# Minibinder mutations against bacterial gluconokinase

Target, bacterial gluconokinase: MGFLVMGVSGSGKTSLGVALAYKLGWEFLDADDFHPPENIGKMADGIPLDDSDRAPWLASLHDQLLTSLKADRHPVLACSALKESYRAQLLDKIDGIAVIYLKGSYDLILSRISAREGHYMKSDMLKSQFDILEEPQSAFEVDVSKSLDEMVESILQTYAV

Starting binder: QRAALRRRFLRFLRRKLRRWRARRRARRAGRQFDPDDDDDDFDLYEYERALAFFERQARLDAQ

Predicted starting complex, target first:
């Protein structure tokens, strides 16, 4: 078994993912580490990725999930995975990955980001993520207003892990 | 060993914070990042939240 922890930027994917993996003694996977060199170059140059850039990245993540499960490891993957097509590719022919959706309003998540300064330009970025977000239909929804401990505990209770 | 596992995750979080600082500096220099394609926008809020979590875990282990 494993988890896909998804949501918009600033929703808490990494913090929840590492906390959950720590509590379970499970593998944490950072999707950012799986970009091919071409994508890393574009990001370093400030050039936006498109879906043709994302496809090989999603394929690498899918392959890692499959490898981990075949090795009797339990992956916790933090990935925005905002579109249904991205989630379908990530989980294609994979059983045993539960989707955790960090759900919160635009205003709440923006207020968190803005409170730490660095909110400059973040409102446009966050708005674009909400515009492309296709909320998952069968995910366990976690309220971003809850504490990290509360979120972890609710997941542990729901999945009896 | 739980303490060793906590240290591993704390090292990972510090690496993510360094990456966030580099991206923030690039934005201030006028270069754009595409957050739609950058799956892991780990910032100072997320770092502090995760740090507090691991501090609580360490205190619980000491009881």

All structures and outcomes here were predicted computationally, and none was tested experimentally.

## Round 1: phenylalanine 9 to tyrosine, arginine 27 to methionine, aspartate 39 to serine

These binder mutations left computed binding about level and were not kept. In the first helix, Tyr9 still lay against the target's Val18, Tyr22 and Phe28, adding a hydrogen bond to the Trp26 backbone. Met27 removed a like-charge pairing with target Lys122, but binder Arg19 lost its salt bridge to target Asp32.

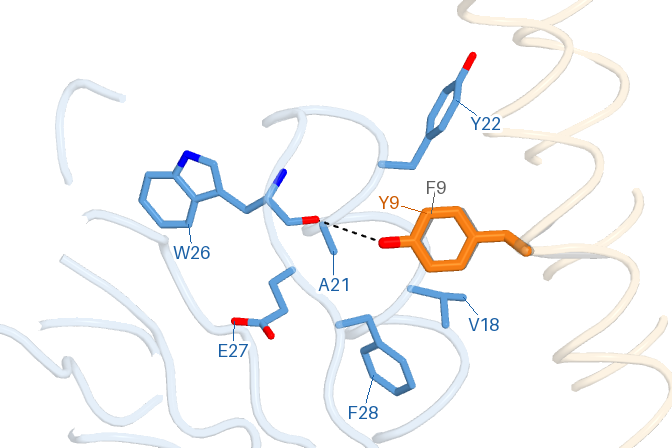
Phenylalanine 9 to tyrosine near target Val18, Tyr22 and Trp26, with the old side chain gray, the new one orange and target residues blue. The close-ups each come from a single predicted structure, whose polar contacts are dashed; the discussion ignores those that don't recur across predictions.

## Round 2: arginine 31 to tyrosine, glutamate 48 to aspartate

Predicted affinity hardly moved, so the starting design stayed. In the binder's loop, Tyr31 traded a hydrogen bond to the target's Ala44 backbone for contact with Gly46. In the second helix, the shorter Asp48 preserved the salt bridge to target Arg116.

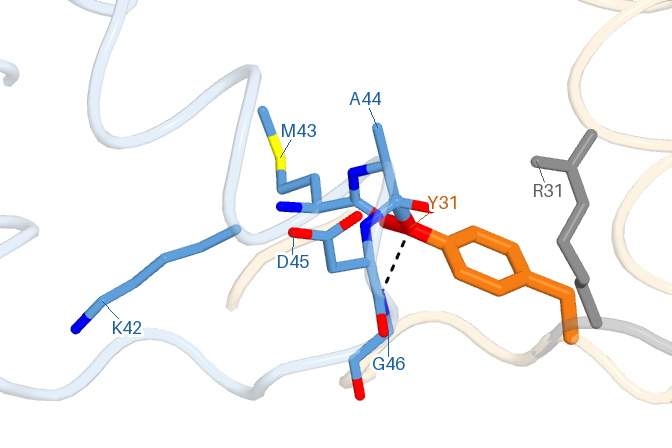
Arginine 31 to tyrosine near target Ala44 and Gly46.

## Round 3: phenylalanine 9 to leucine, lysine 16 to aspartate, phenylalanine 33 to tyrosine

Computed binding went down, and the mutations were dropped. Binder Lys16 had formed salt bridges with the target's Asp30 and Asp32, whereas Asp16 put a negative charge beside Asp30. That reversal was a plausible cause, since Leu9 kept its predecessor's partners and Tyr33 gained target Met125.

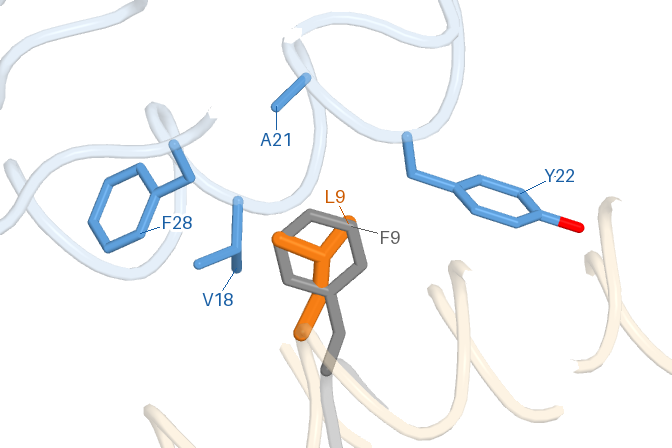
Phenylalanine 9 to leucine among target Val18, Ala21, Tyr22 and Phe28.

## Round 4: arginine 27 to tyrosine, phenylalanine 54 to arginine

This variant was expected to be a far weaker binder and was discarded. It could not be placed reliably on the target. Binder Phe54 had covered the target's Val18 and Tyr22, a hydrophobic patch that probably suited a charge poorly, though Tyr27 may have contributed.

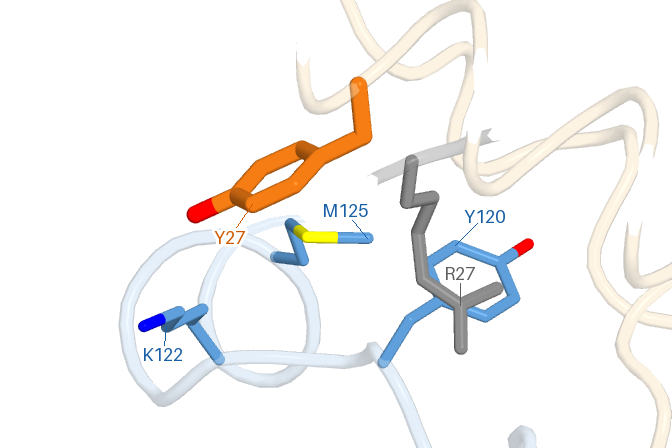
Arginine 27 to tyrosine near target Tyr120, Lys122 and Met125.

## Round 5: aspartate 37 to proline, alanine 50 to methionine

Predicted affinity was higher, and this became the best design so far. In the binder's loop, Pro37 gave up a salt bridge to target Arg54 and settled against Ser80 and Gln129. Ala50 had touched only target Ser15, while Met50 also reached Val18 and Ala19. A stiffer loop, fuller hydrophobic packing or both may have helped.

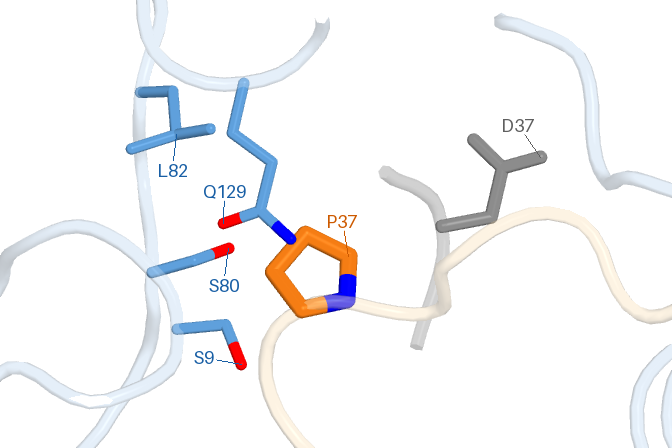
Aspartate 37 to proline near target Ser80 and Gln129, with the old binder laid onto the new pose.

## Round 6: arginine 6 to valine, phenylalanine 12 to tryptophan, arginine 49 to methionine

Computed binding fell sharply against the round 5 design, which was retained. Binder Val6 could not hydrogen-bond to target Tyr22 as arginine had, and Met49 only grazed target Ser15. Trp12 added contacts with the target's Thr14 and Asp33, but the binder shifted, perhaps to accommodate the larger ring.

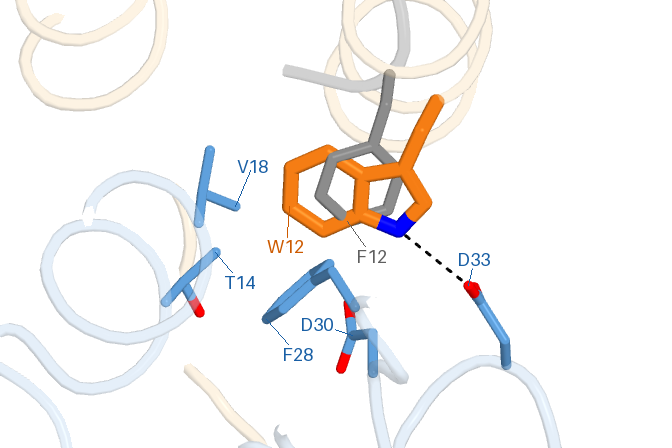
Phenylalanine 12 to tryptophan near target Thr14, Val18, Phe28 and Asp33.

## Round 7: glutamate 46 to tyrosine, glutamine 57 to tryptophan

The pair was far inferior by the score and was rejected. Binder Glu46 had hydrogen-bonded to target Ser15, and Gln57 to target Lys23. The aromatic replacements may have crowded these sites, but the predicted arrangement was too uncertain to tell.

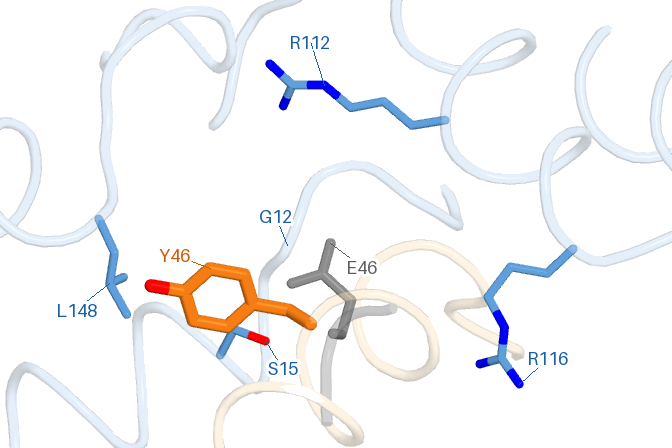
Glutamate 46 to tyrosine near target Ser15 and Arg116.

## Round 8: phenylalanine 12 to leucine, arginine 19 to glutamate

Predicted affinity was about the same, and neither mutation was kept. Binder Leu12 held on to target Phe28 but lost Val18 and Asp30. Glu19 replaced a salt bridge to target Asp33 with a like-charge pairing. Binder Lys16 switched from target Asp32 to Asp33, possibly compensating.

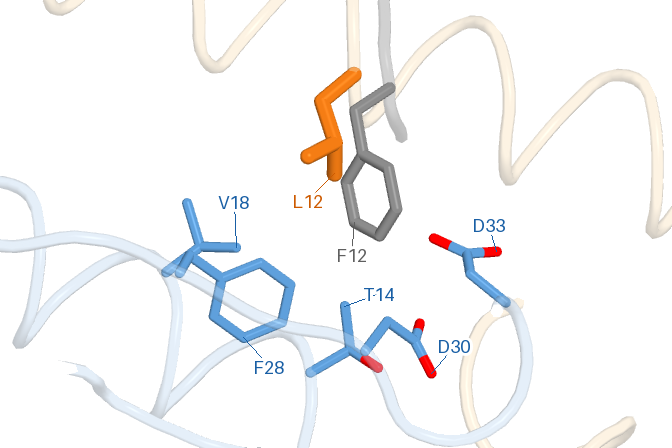
Phenylalanine 12 to leucine near target Val18, Phe28 and Asp30.

## Round 9: aspartate 34 to alanine, aspartate 39 to isoleucine, phenylalanine 53 to tryptophan

Computed binding went up, making this the best design so far. Binder Asp34 had touched only target Pro48; Ala34 also nestled against Met43, Gly46 and Ile47, with a backbone hydrogen bond to Met43. Ile39 removed a negative charge beside target Asp32 and packed against that residue and Met43. Trp53 kept the old ring's contacts, while its indole nitrogen allowed a hydrogen bond to target Asp149. Any of these could have contributed.

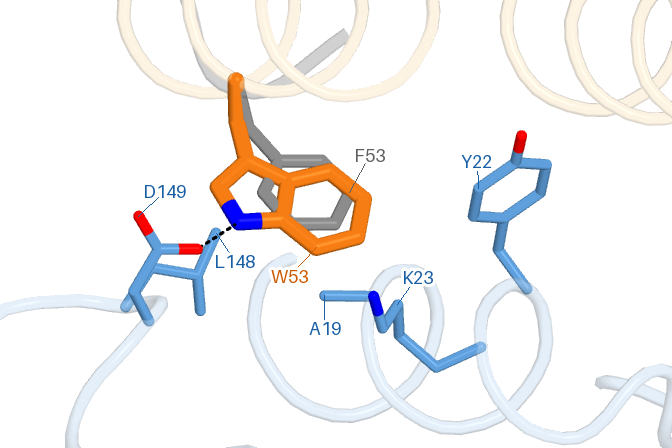
Phenylalanine 53 to tryptophan near target Tyr22, Lys23, Leu148 and Asp149.

## Round 10: glutamate 46 to aspartate, glutamine 57 to glutamate

Although conservative, these mutations gave much lower predicted affinity than the round 9 design and were dropped. Binder Glu46 had linked the target's Ser15 and Arg116, and Gln57 had met its Tyr22 and Lys23. No dependable placement emerged, leaving the cause unclear.

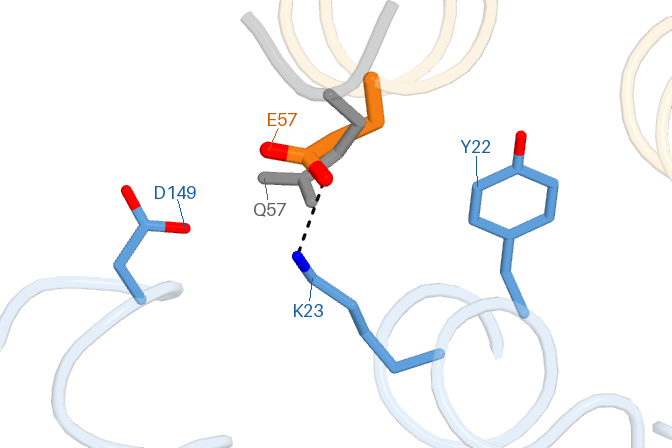
Glutamine 57 to glutamate near target Tyr22, Lys23 and Asp149.

## Round 11: phenylalanine 9 to leucine, proline 35 to aspartate, aspartate 61 to glutamate

By the score this was a tie, so nothing was carried forward. Binder Leu9 lost target Ala21 but still covered Val18, Tyr22 and Phe28. Asp35 stayed against target Met125, and Glu61 preserved the hydrogen bond to target Tyr22.

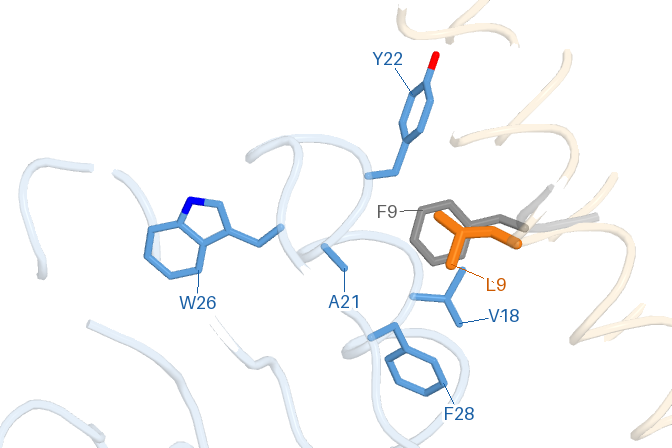
Phenylalanine 9 to leucine near target Val18, Tyr22 and Phe28.

## Round 12: phenylalanine 9 to leucine, phenylalanine 33 to tryptophan

Computed binding held steady, and the best design so far stayed. Binder Leu9 packed as in round 11, suggesting that this site did not need an aromatic ring. Trp33 met the target's Met43 and Ala44, just as phenylalanine had.

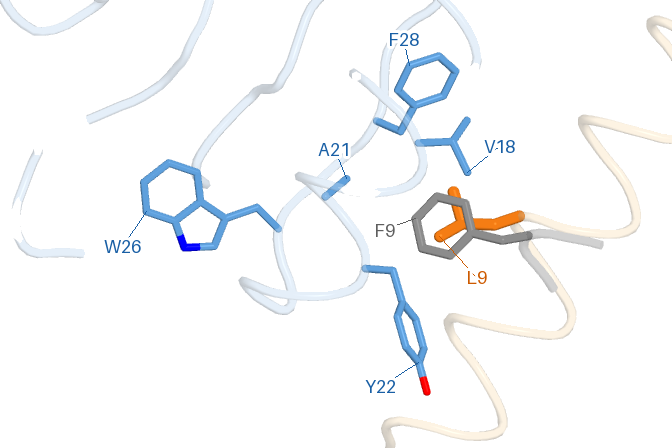
Phenylalanine 9 to leucine beside target Ala21, Tyr22 and Phe28.

## Round 13: lysine 16 to arginine, proline 37 to asparagine, phenylalanine 42 to tyrosine

The result was expected to be a weaker binder and was set aside. Binder Arg16 paired with target Asp33 instead of Asp32, while binder Arg15 and Arg19 lost their bridges to Asp33. Asn37 moved its backbone hydrogen bond from target Lys13 to Ser80, and Tyr42 remained on target Thr14. The reshuffled charges or the loss of proline's rigidity may have been responsible.

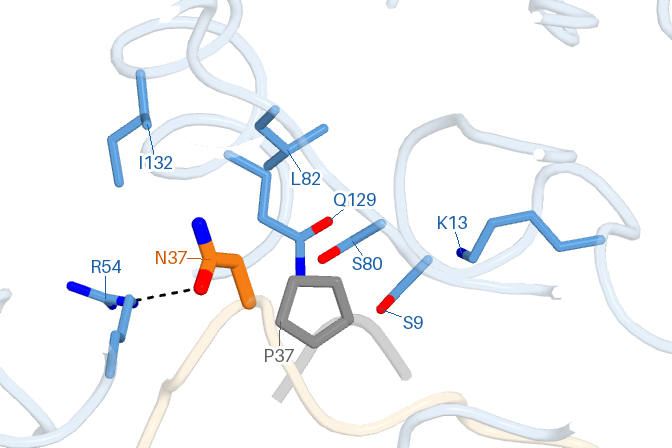
Proline 37 to asparagine near target Lys13, Ser80, Leu82 and Gln129.

## Round 14: phenylalanine 33 to tryptophan, arginine 49 to glutamate

Predicted affinity showed no real change, and the pair was not adopted. Binder Trp33 again lay on target Met43 and Ala44. Glu49 removed a positive charge near target Arg112 but found no lasting partner, and binder Asp41 lost hydrogen bonds to the target's Ser11 and Gly12 backbone.

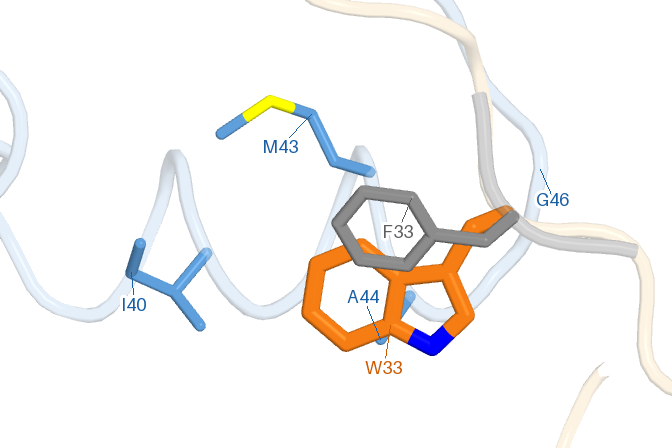
Phenylalanine 33 to tryptophan near target Met43 and Ala44.

## Round 15: aspartate 38 to serine, glutamate 46 to aspartate

Computed binding dropped steeply, so both were rejected. Binder Asp38 had hydrogen-bonded to target Ser80 and packed against Trp57 and Cys79; Ser38 kept only Trp57. Asp46 no longer held the target's Ser15 or Arg116. Both shorter side chains apparently fell short of their partners, but their separate costs were unknown.

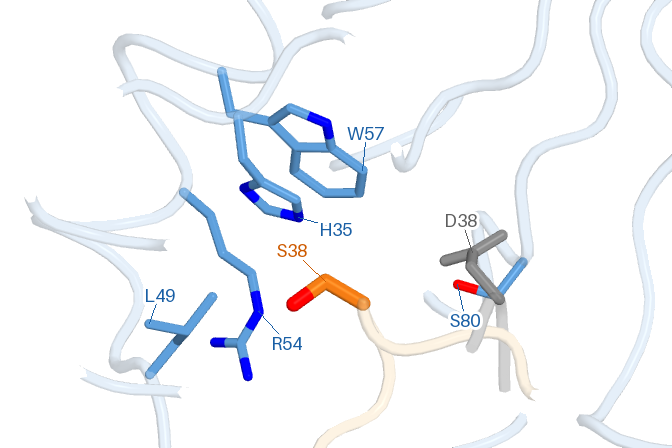
Aspartate 38 to serine near target Trp57 and Ser80, with the old binder laid onto the new pose.

## Round 16: arginine 24 to glutamate, proline 37 to threonine, aspartate 43 to leucine

This variant was inferior by the score and was not kept. Binder Thr37 lost the target's Lys13 and Ser80 and only brushed Gln129. Leu43 exchanged a salt bridge to target Arg116 for contact with Ile113, and Glu24 gained target Tyr120. As in round 13, losing proline may have loosened the loop.

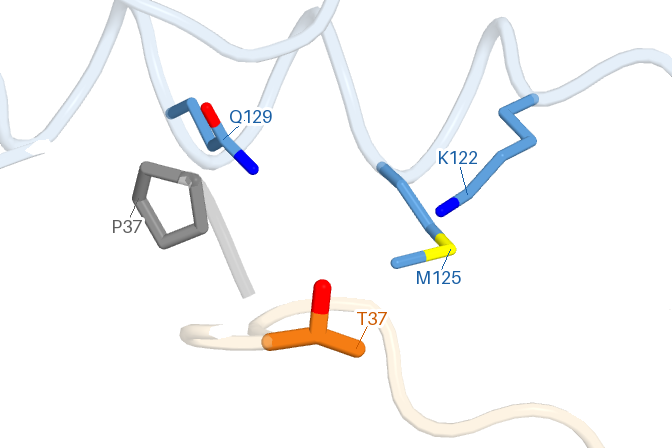
Proline 37 to threonine near target Met125 and Gln129, with the old binder laid onto the new pose.

## Round 17: phenylalanine 12 to leucine, phenylalanine 33 to tryptophan

Computed binding was essentially unchanged, and neither mutation was retained. Binder Leu12 again kept only target Phe28, while Trp33 extended to target Ile40. Packing lost in one place may have been recovered in the other.

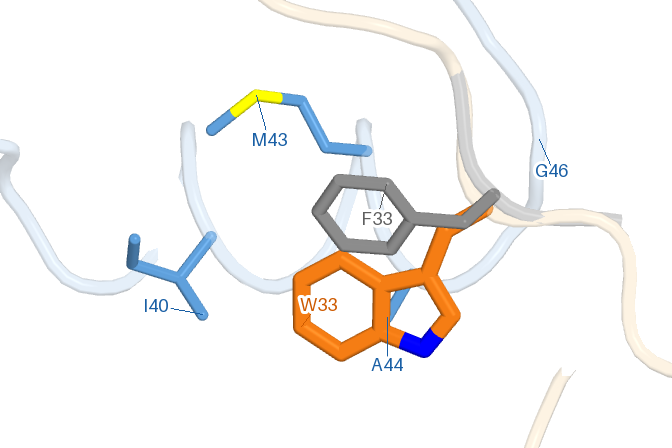
Phenylalanine 33 to tryptophan near target Ile40, Met43 and Ala44.

## Round 18: arginine 6 to alanine, glutamate 46 to valine

Predicted affinity stayed level, leaving the best design so far in place. Binder Ala6 still touched target Tyr22 without the hydrogen bond, and Val46 only skimmed target Ser15 and Arg116. Glutamate's polar contacts therefore seemed dispensable, so their loss alone was unlikely to explain rounds 7, 10 and 15.

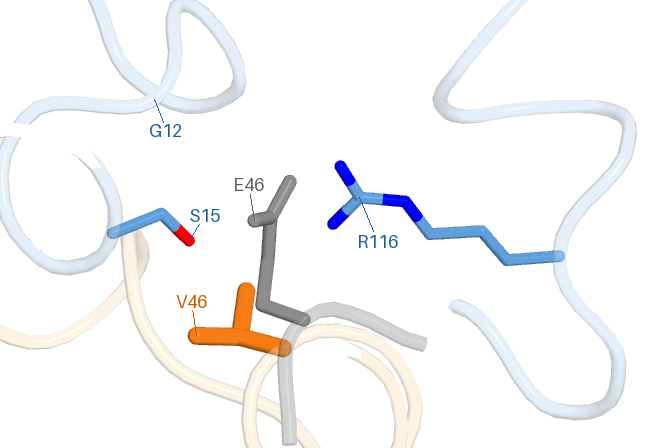
Glutamate 46 to valine near target Gly12, Ser15 and Arg116.

## The final design

The best design overall came from round 9 and carried Ala34, Pro37, Ile39, Met50 and Trp53. Its predicted affinity was far higher than that of the starting binder, and its interface was modelled with confidence.

Final binder: QRAALRRRFLRFLRRKLRRWRARRRARRAGRQFAPDPDIDDFDLYEYERMLAWFERQARLDAQ

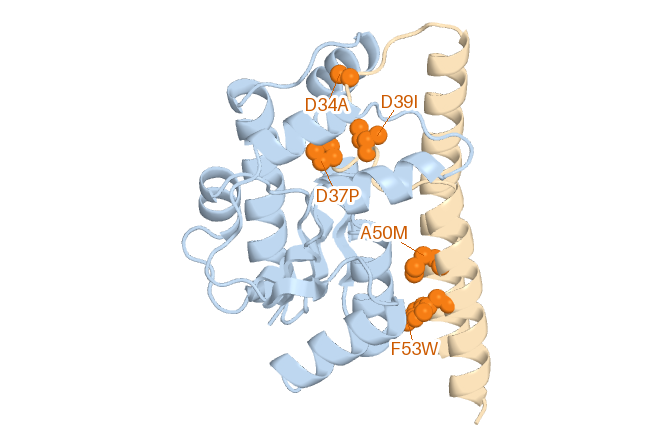
The final complex, with the target pale blue, the binder pale orange and side chains that differ from the start as orange spheres.

## What the predictions favored

The predictions favored hydrophobic cover over the target's Val18, Ala19, Tyr22 and Phe28, supplied by binder Phe9, Phe12, Met50, Trp53 and Phe54. Leucine was tolerated at 9 and 12. Binder Arg15, Lys16 and Arg19 complemented the target's acidic Asp30, Asp32 and Asp33, although position 19 tolerated a charge reversal.

In the binder's loop, the favored pattern was a small residue at 34 and hydrophobic ones at 33 and 39 around target Met43, with Pro37 and Asp38 against target Ser80. Binder Asp41, never mutated, hydrogen-bonded to the target backbone from Gly10 to Thr14 and paired with Lys13.

Mutations to avoid, each seen only in combination with others, included an acid at binder position 16, a charge at 54, tryptophan at 12, aspartate or tyrosine at 46, and replacements of Pro37, Asp38 or Gln57.